# Nanobody mutations against a SnoaL-like protein

A tryptophan near the C-terminus marks the binding site on the target, a SnoaL-like domain-containing protein from Actinomycetes. The site also includes nonpolar helix and strand surfaces and several acidic side chains. All structures and changes in binding described here come from computation, not experiment.

Target sequence: MTETQQVPTAGFVPSEADVASVLQWFERFDALAAAQDYEGMADVAVFPLNEVTDDGKGNGKAEQLGRESYVAQMAQVMGGAGDVQLSTTRTPHFLSDSLVFVISDGTMTYEGHVTPIRYGDLLIRIDGEWKFQTMVQGGWA

Starting nanobody: QLQLVESGGGLVQAGGSMRLSCAASRTIDRNLVGWHRQAPGKQRELVAKIYGDSTDYADSVKGRFTISRDNTKNTVYLQMNSLKVEDTAVYYCAAIRGPLPQKYWGQGTQVTVSS

Backbone model:
């Protein structure tokens, strides 16, 4: 008997193919974002979309966006940010075969200055396709 | 949404000093904040930036300009000393935060340096 207590497996254990499907989804999403294709980004999302952020005063905030609001918000915020470069590594955490929370870690580079970034996204699978359903980012509000 | 309001611009004699303020509607301690300027007929250029305690400056202003911040007031400052006529421009602050890059600009404040 080992010294380590066996921790029960409480849920879905993804295959390499499951993990790859999520990472491939992000490659597509990142390309859409880099191209500023906001309608394309909305096409791979589910609405209402949850936006979870903070208020800068020590409190979390959440709201739901419709498609039109999402597209307008992305255009407003990202429209002038083409000179910002992002590099991220994604770590999927499957909650079931159709629910995955993804932690993204990386860097943002602007005018030669590199800053760390970290955020989360919930993807849900609908009819075999991953869709973006929840955005979790500090400072978005 | 993050909103930025610049203030403190105006007319100043060459050799003088001026302090610009960029007031944010919420905390910006996790944002990279930069002061940019645009002279008539020229491209907008970054003159100073701050992230945490890290600062950097364009060569044209190094030693004369100082960027700083007061997180209790959500404000970033640009102290401009030994001003030259070529410093005349509209000055803008920008705040940037990843990961879907979020970039917010103020409306700008005019600085005019007369000889």
């Amino acid at each position: 008997m080992t010294e380590t207590q066996q921790v029960p497996t409480a849920g879905f254990v993804p295959s390499e193919a499951d993990v790859a499907s999520v990472l491939q989804w992000f490659e597509r999403f990142d390309a859409l974002a880099a191209a500023q294709d906001y309608e394309g980004m909305a096409d791979v999302a589910v609405f209402p979309l949850n936006e979870v952020t903070d208020d800068g005063k020590g409190n979390g905030k959440a709201e739901q966006l419709g498609r039109e609001s999402y597209v307008a918000q992305m255009a407003q915020v990202m429209g002038g940010a083409g000179d910002v470069q992002l590099s991220t590594t994604r770590t999927p955490h499957f909650l079931s075969d159709s629910l995955v929370f993804v932690i993204s870690d990386g860097t943002m580079t602007y005018e030669g200055h590199v800053t760390p970034i970290r955020y989360g996204d919930l993807l849900i699978r609908i009819d075999g396709e991953w869709k973006f359903q929840t955005m979790v980012q500090g400072g978005w509000a | 949404q993050l909103q930025l309001v610049e203030s403190g611009g105006g007319l100043v004699q060459a050799g003088g000093s001026m302090r610009l303020s960029c007031a944010a509607s919420r905390t910006i301690d996790r944002n990279l904040v930069g002061w940019h300027r645009q002279a008539p007929g020229k491209q907008r250029e970054l003159v100073a930036k701050i992230y945490g305690d890290s600062t950097d400056y364009a060569d044209s202003v190094k030693g004369r300009f100082t960027i700083s911040r007061d997180n209790t007031k959500n404000t970033v400052y640009l102290q401009m000393n030994s001003l030259k006529v070529e410093d005349t421009a509209v000055y803008y602050c920008a705040a940037i935060r990843g990961p879907l890059p979020q970039k917010y600009w103020g409306q700008g404040t005019q600085v005019t340096v007369s000889s």

Residues are numbered sequentially along each chain, not by an antibody scheme. Every mutation is in the binder, and each design is built on and compared with the running best, initially the starting nanobody.

## L32Q

L32, in CDR1, rests against target Y110 and H113. Changing it to glutamine is expected to reduce affinity. The variant cannot be placed reliably on the target; a polar amide may be a poor partner for these rings.

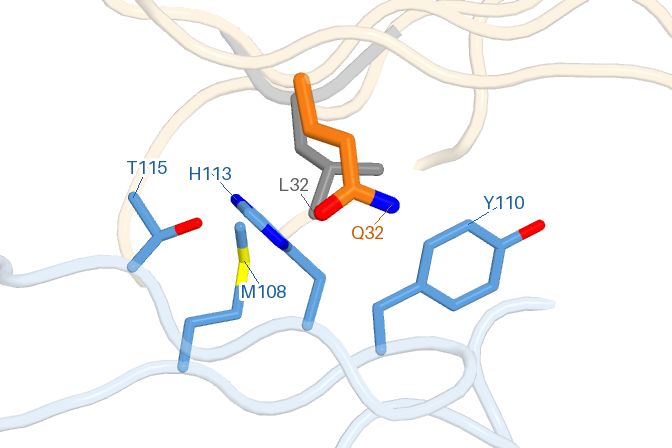
L32Q beside target Y110 and H113, with the old side chain gray, the new one orange and target residues blue. Only one of the repeated predictions is pictured each time, with dashes for its possible hydrogen bonds; the text follows the consensus of the predictions, so the two can differ.

## P99L

Leucine replaces the CDR3 proline that contacts target Y119 and Q137. This design scores below the running best. No dependable pose emerges, though a branched, purely nonpolar side chain plausibly suits this partly polar spot badly.

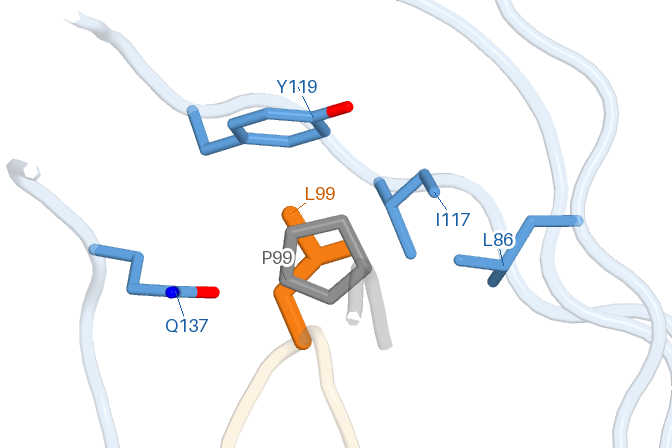
P99L near target I117, Y119 and Q137.

## L32T, K49N and I96V

L32 touches target Y110 and H113, K49 in CDR2 meets target H113 and hydrogen-bonds to the E111 backbone, and I96 in CDR3 covers target V84, M108 and Y110. Together, the mutations leave predicted affinity about unchanged and are not kept. The smaller side chains retain the same packing partners. The E111 bond disappears, perhaps offset by one from binder R97 to the target G139 backbone.

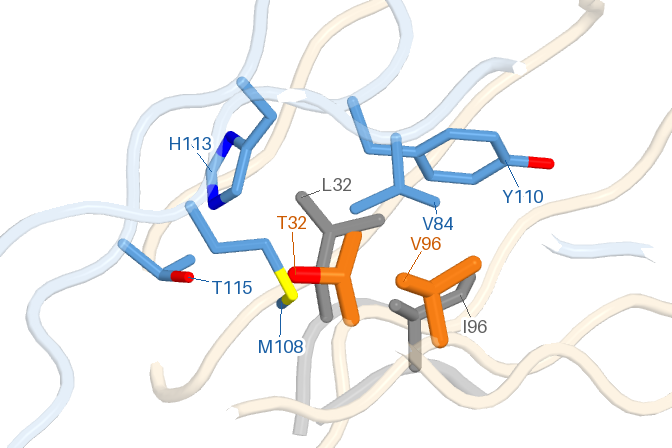
I96V and L32T with target V84, M108, Y110 and H113.

## P99H

The proline against target Y119 and Q137 now becomes histidine. The design scores above the running best and takes its place. H99 lies against target Y119 and M135 and hydrogen-bonds to D121, while binder P101 loses contact with target A81. Histidine probably helps because it can both pack and bond to a carboxylate, unlike proline or leucine.

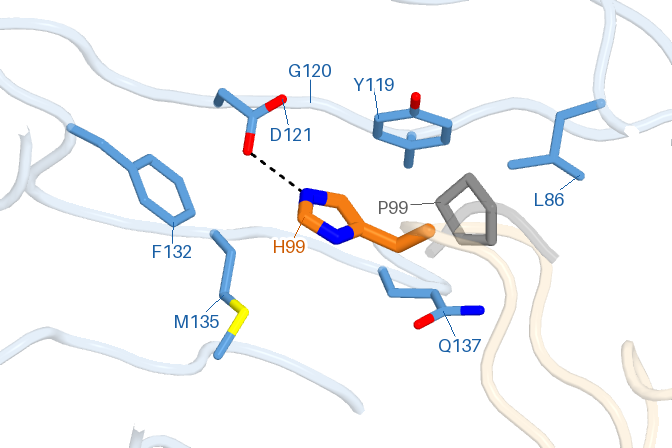
P99H among target Y119, D121, M135 and Q137.

## Q102L

With H99 in place, Q102 in CDR3 leans on V77 in a target helix. Leucine here is expected to reduce affinity sharply. The model finds no convincing pose, and the valine contact alone does not explain why a nonpolar replacement fares so poorly.

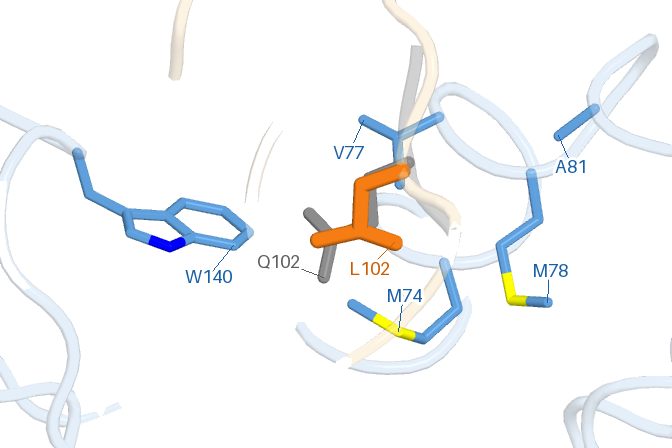
Q102L near target M74, V77 and M78.

## R97Q

R97, in CDR3, packs against target Q137 and hydrogen-bonds to it. The glutamine variant scores below the running best. Q97 keeps both interactions and also touches target W140, so lost packing is an unlikely cause. Removing a positive charge near target E51 may be the cost.

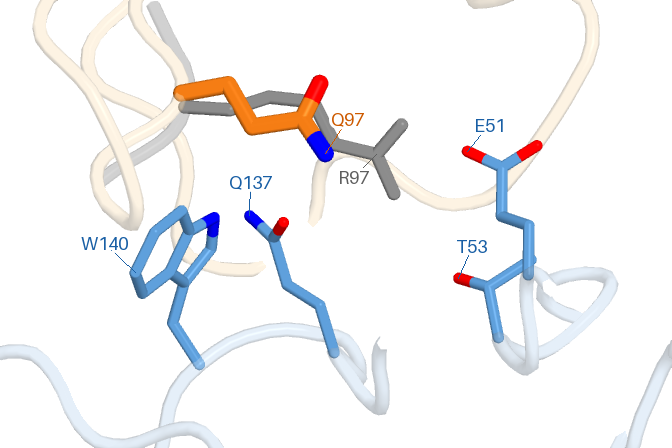
R97Q with target E51, Q137 and W140.

## R30Q

This mutation replaces a CDR1 arginine lying along target G138 and W140. It is expected to reduce affinity. Q30 contacts target G138 and G139, binder L2 and Y104 reach target W140, and binder K103 bonds to target Y110. These gains may fail to compensate for losing a charge near target D54, the arginine's salt-bridge partner in the starting model.

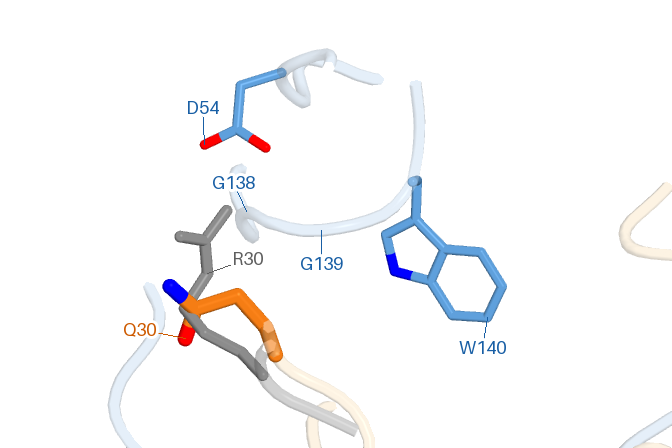
R30Q beside target D54, G138, G139 and W140.

## Q102F

Phenylalanine takes the place of the glutamine next to target V77. The result scores far below the running best and has no reliable pose. Since both leucine and phenylalanine fare badly, the position probably needs glutamine's polarity or its slim, flexible shape.

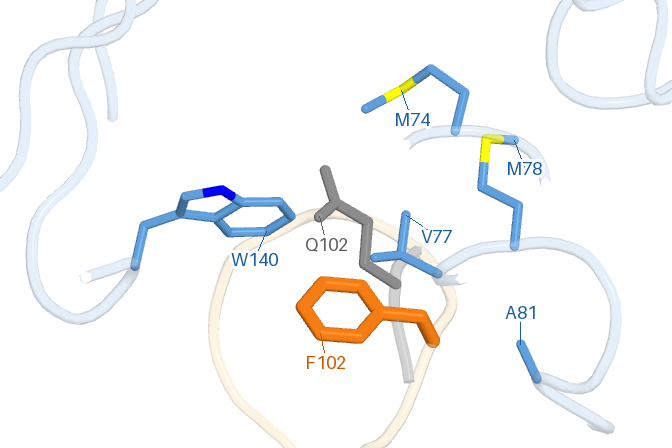
Q102F near target M74, V77, M78 and W140.

## R97T, G98M and P101F

Within CDR3, R97 bonds to target Q137, G98 grazes target L86, M108, I117 and Y119, and P101 sits on target V84 and L86. This combination is expected to reduce affinity greatly. Its placement is uncertain. Lost charge and crowding by larger side chains could both contribute, but the effects cannot be separated.

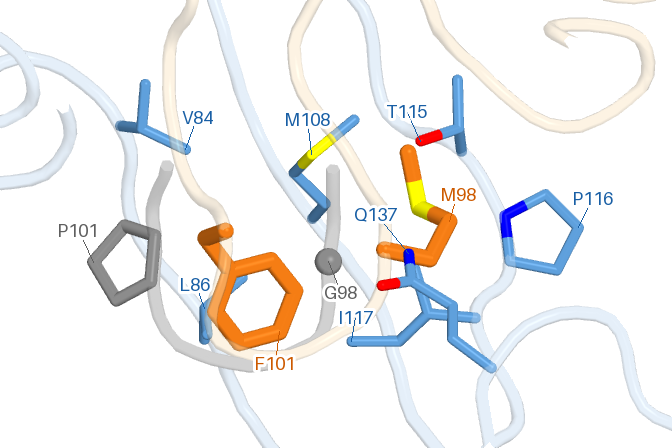
P101F and G98M, overlaid on the earlier design's pose, with target V84, L86, M108 and I117.

## L32G

Glycine removes the side chain that meets target Y110 and H113. This design scores below the running best. G32 makes no lasting target contact, although binder Y51 now reaches target Y110, and binder L2 and Y104 touch target W140. Alongside the glutamine and threonine variants, this suggests that position 32 needs some nonpolar surface.

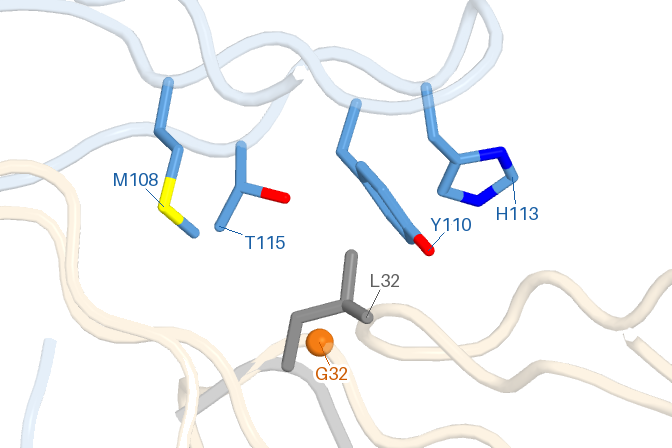
L32G with target M108, Y110 and H113.

## G98Y

G98 only brushes the strand surface formed by target L86, M108, I117 and Y119. Tyrosine is expected to enhance affinity, and it joins H99 in the running best. Y98 packs against target I117, Y119 and Q137, probably filling vacant space. Binder L2, R26 and T27 also gain interactions with the target's terminal W140 and A141.

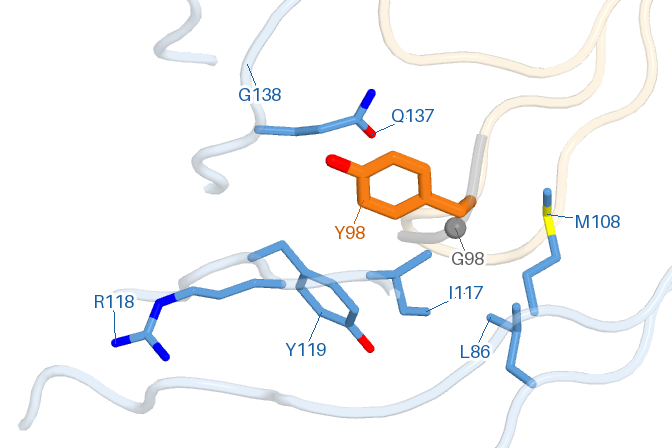
G98Y among target I117, R118, Y119 and Q137.

## T27E, I28L and Y98A

In CDR1, T27 touches target D55 and G139 and bonds to the A141 backbone, while I28 contacts target W140. Y98 lies against target I117, Y119 and Q137. Mutating all three gives a design that scores far below the running best.

E27 sits beside target D54 and D55, where like charges may repel. L28 has no stable contact, A98 retains only target I117, and binder R26 and N31 lose hydrogen bonds. No single mutation can be blamed.

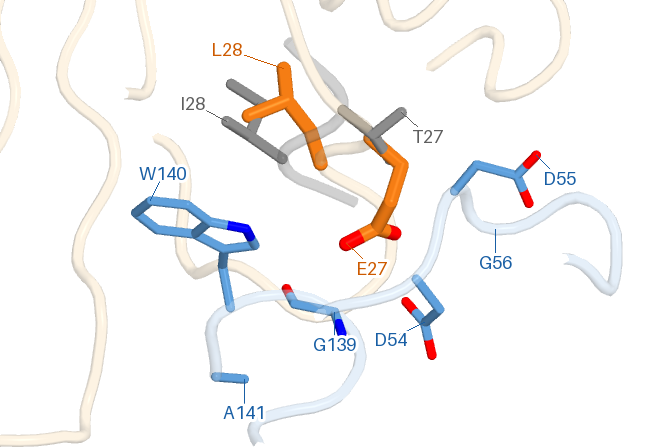
T27E and I28L near target D54, D55, W140 and A141.

## T27N, D29A and L100F

T27 holds the backbone of target A141, D29 in CDR1 skims target G56 and G139, and L100 in CDR3 nestles among target F29, M41 and M78. These mutations are expected to reduce affinity. F100 adds contacts with target M74 and M135, but N27 keeps only target D55, and A29 has no steady partner. Binder R26 and N31 also lose hydrogen bonds, so a looser CDR1 may outweigh the added packing.

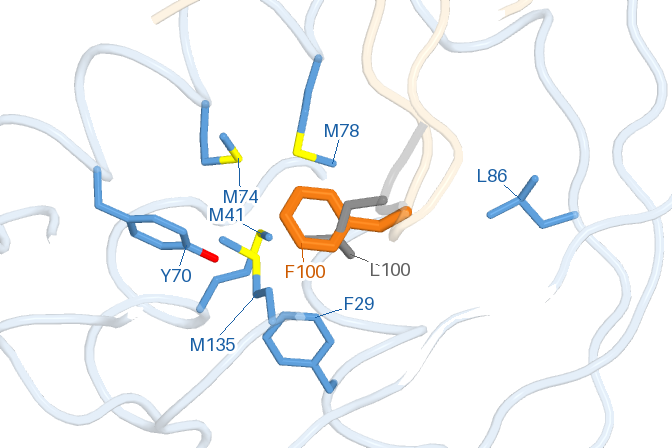
L100F among target F29, M41, M74, M78 and M135.

## R26I, D29H and D56H

R26, in CDR1, forms a salt bridge with target E63 and bonds to the W140 backbone, despite the like charge of target K61 nearby. D29 lightly touches target G56 and G139, and D56 in CDR2 bonds to target H113. The design scores below the running best.

I26 contacts target W140 and A141, H29 packs against both glycines, and H56 preserves the bond to target H113. Losing arginine's polar interactions is a plausible cause, though it is not isolated.

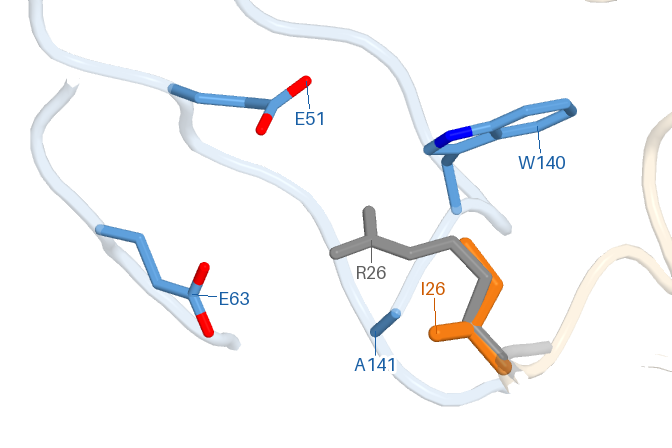
R26I with target E63, W140 and A141.

## T27N, D29A and Y98S

The mutations at T27, bonded to target A141, and D29, near target G56 and G139, now accompany removal of the ring against target I117, Y119 and Q137. This design scores about level with the running best, which is retained. S98 hydrogen-bonds to target Q137 and A141, N27 bonds to target D54, and A29 makes no persistent contact. The new bonds may balance the missing ring and the interactions lost by binder R26, I28 and N31.

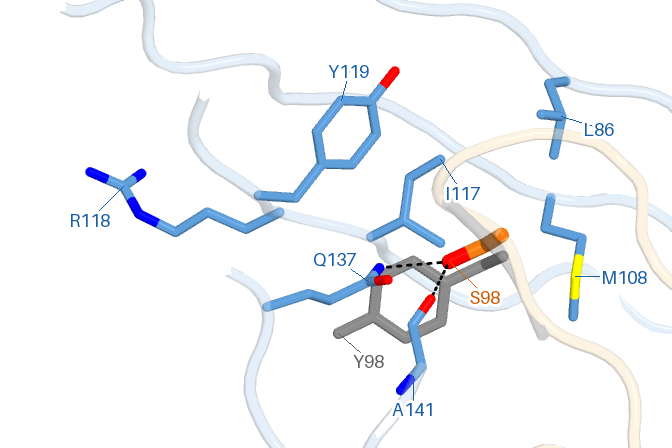
Y98S near target M108, I117, Q137 and A141.

## D29T, L32F and P101A

D29 is in marginal contact with target G56 and G139, L32 now rests on target M108 and Y110, and P101 meets target V84 and L86. The combination is expected to enhance affinity and becomes the running best. Each new residue keeps the same partners, so the contacts do not explain the gain. Better aromatic packing or a relaxed CDR3 is possible, but neither is tested alone.

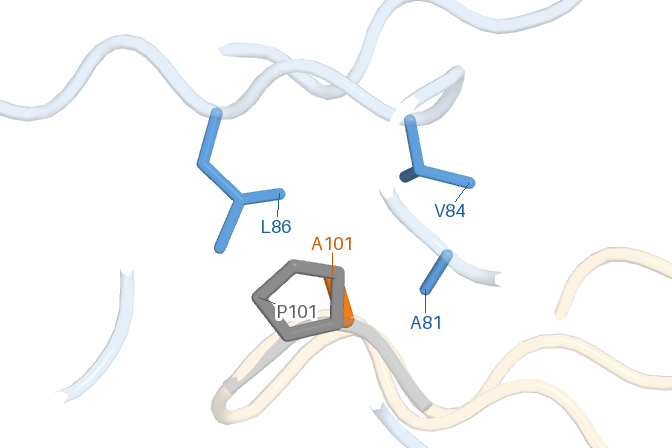
P101A beside target A81, V84 and L86.

## The design with D29T, L32F, G98Y, P99H and P101A

The best design overall carries these five mutations and scores far above the starting nanobody.

Final sequence: QLQLVESGGGLVQAGGSMRLSCAASRTITRNFVGWHRQAPGKQRELVAKIYGDSTDYADSVKGRFTISRDNTKNTVYLQMNSLKVEDTAVYYCAAIRYHLAQKYWGQGTQVTVSS

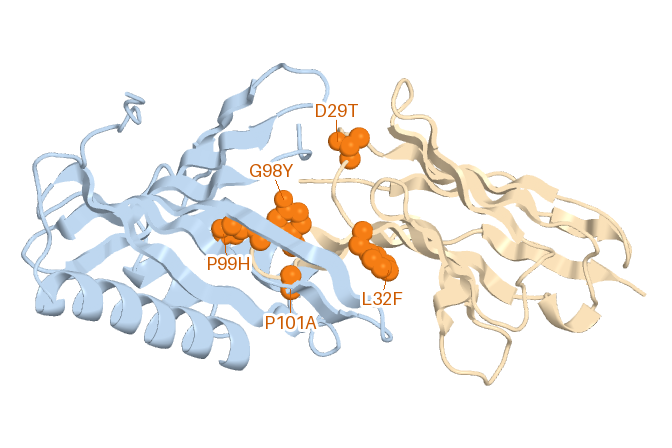
The whole final complex, with the target pale blue, the binder pale orange and side chains that differ from the start as orange spheres.

## What the predictions favor

CDR3 carries much of the modelled interface. The clearest preferences are histidine at binder position 99, bonding to target D121, and tyrosine at 98, covering target I117 and Y119. Serine at 98 is tolerated in one combination. Binder I96, L100 and A101 supply nonpolar packing, and K103 pairs with target D83.

In CDR1, the predictions favor nonpolar surface at position 32, facing target Y110, and continued contact from positions 26 to 28 with target W140 and A141. They favor arginines at binder positions 30, 97 and, less certainly, 26, which pair with target D54, E51 and E63 respectively in the final model. Binder position 102 does best as glutamine, which hydrogen-bonds to target Q73 in that model.

The predictions argue most strongly against leucine or phenylalanine at binder position 102. They also disfavor leucine at 99, glycine or glutamine at 32, and glutamine in place of arginine at 30 or 97. An acidic side chain at 27, beside target D54 and D55, looks risky too, although it appears only in combination.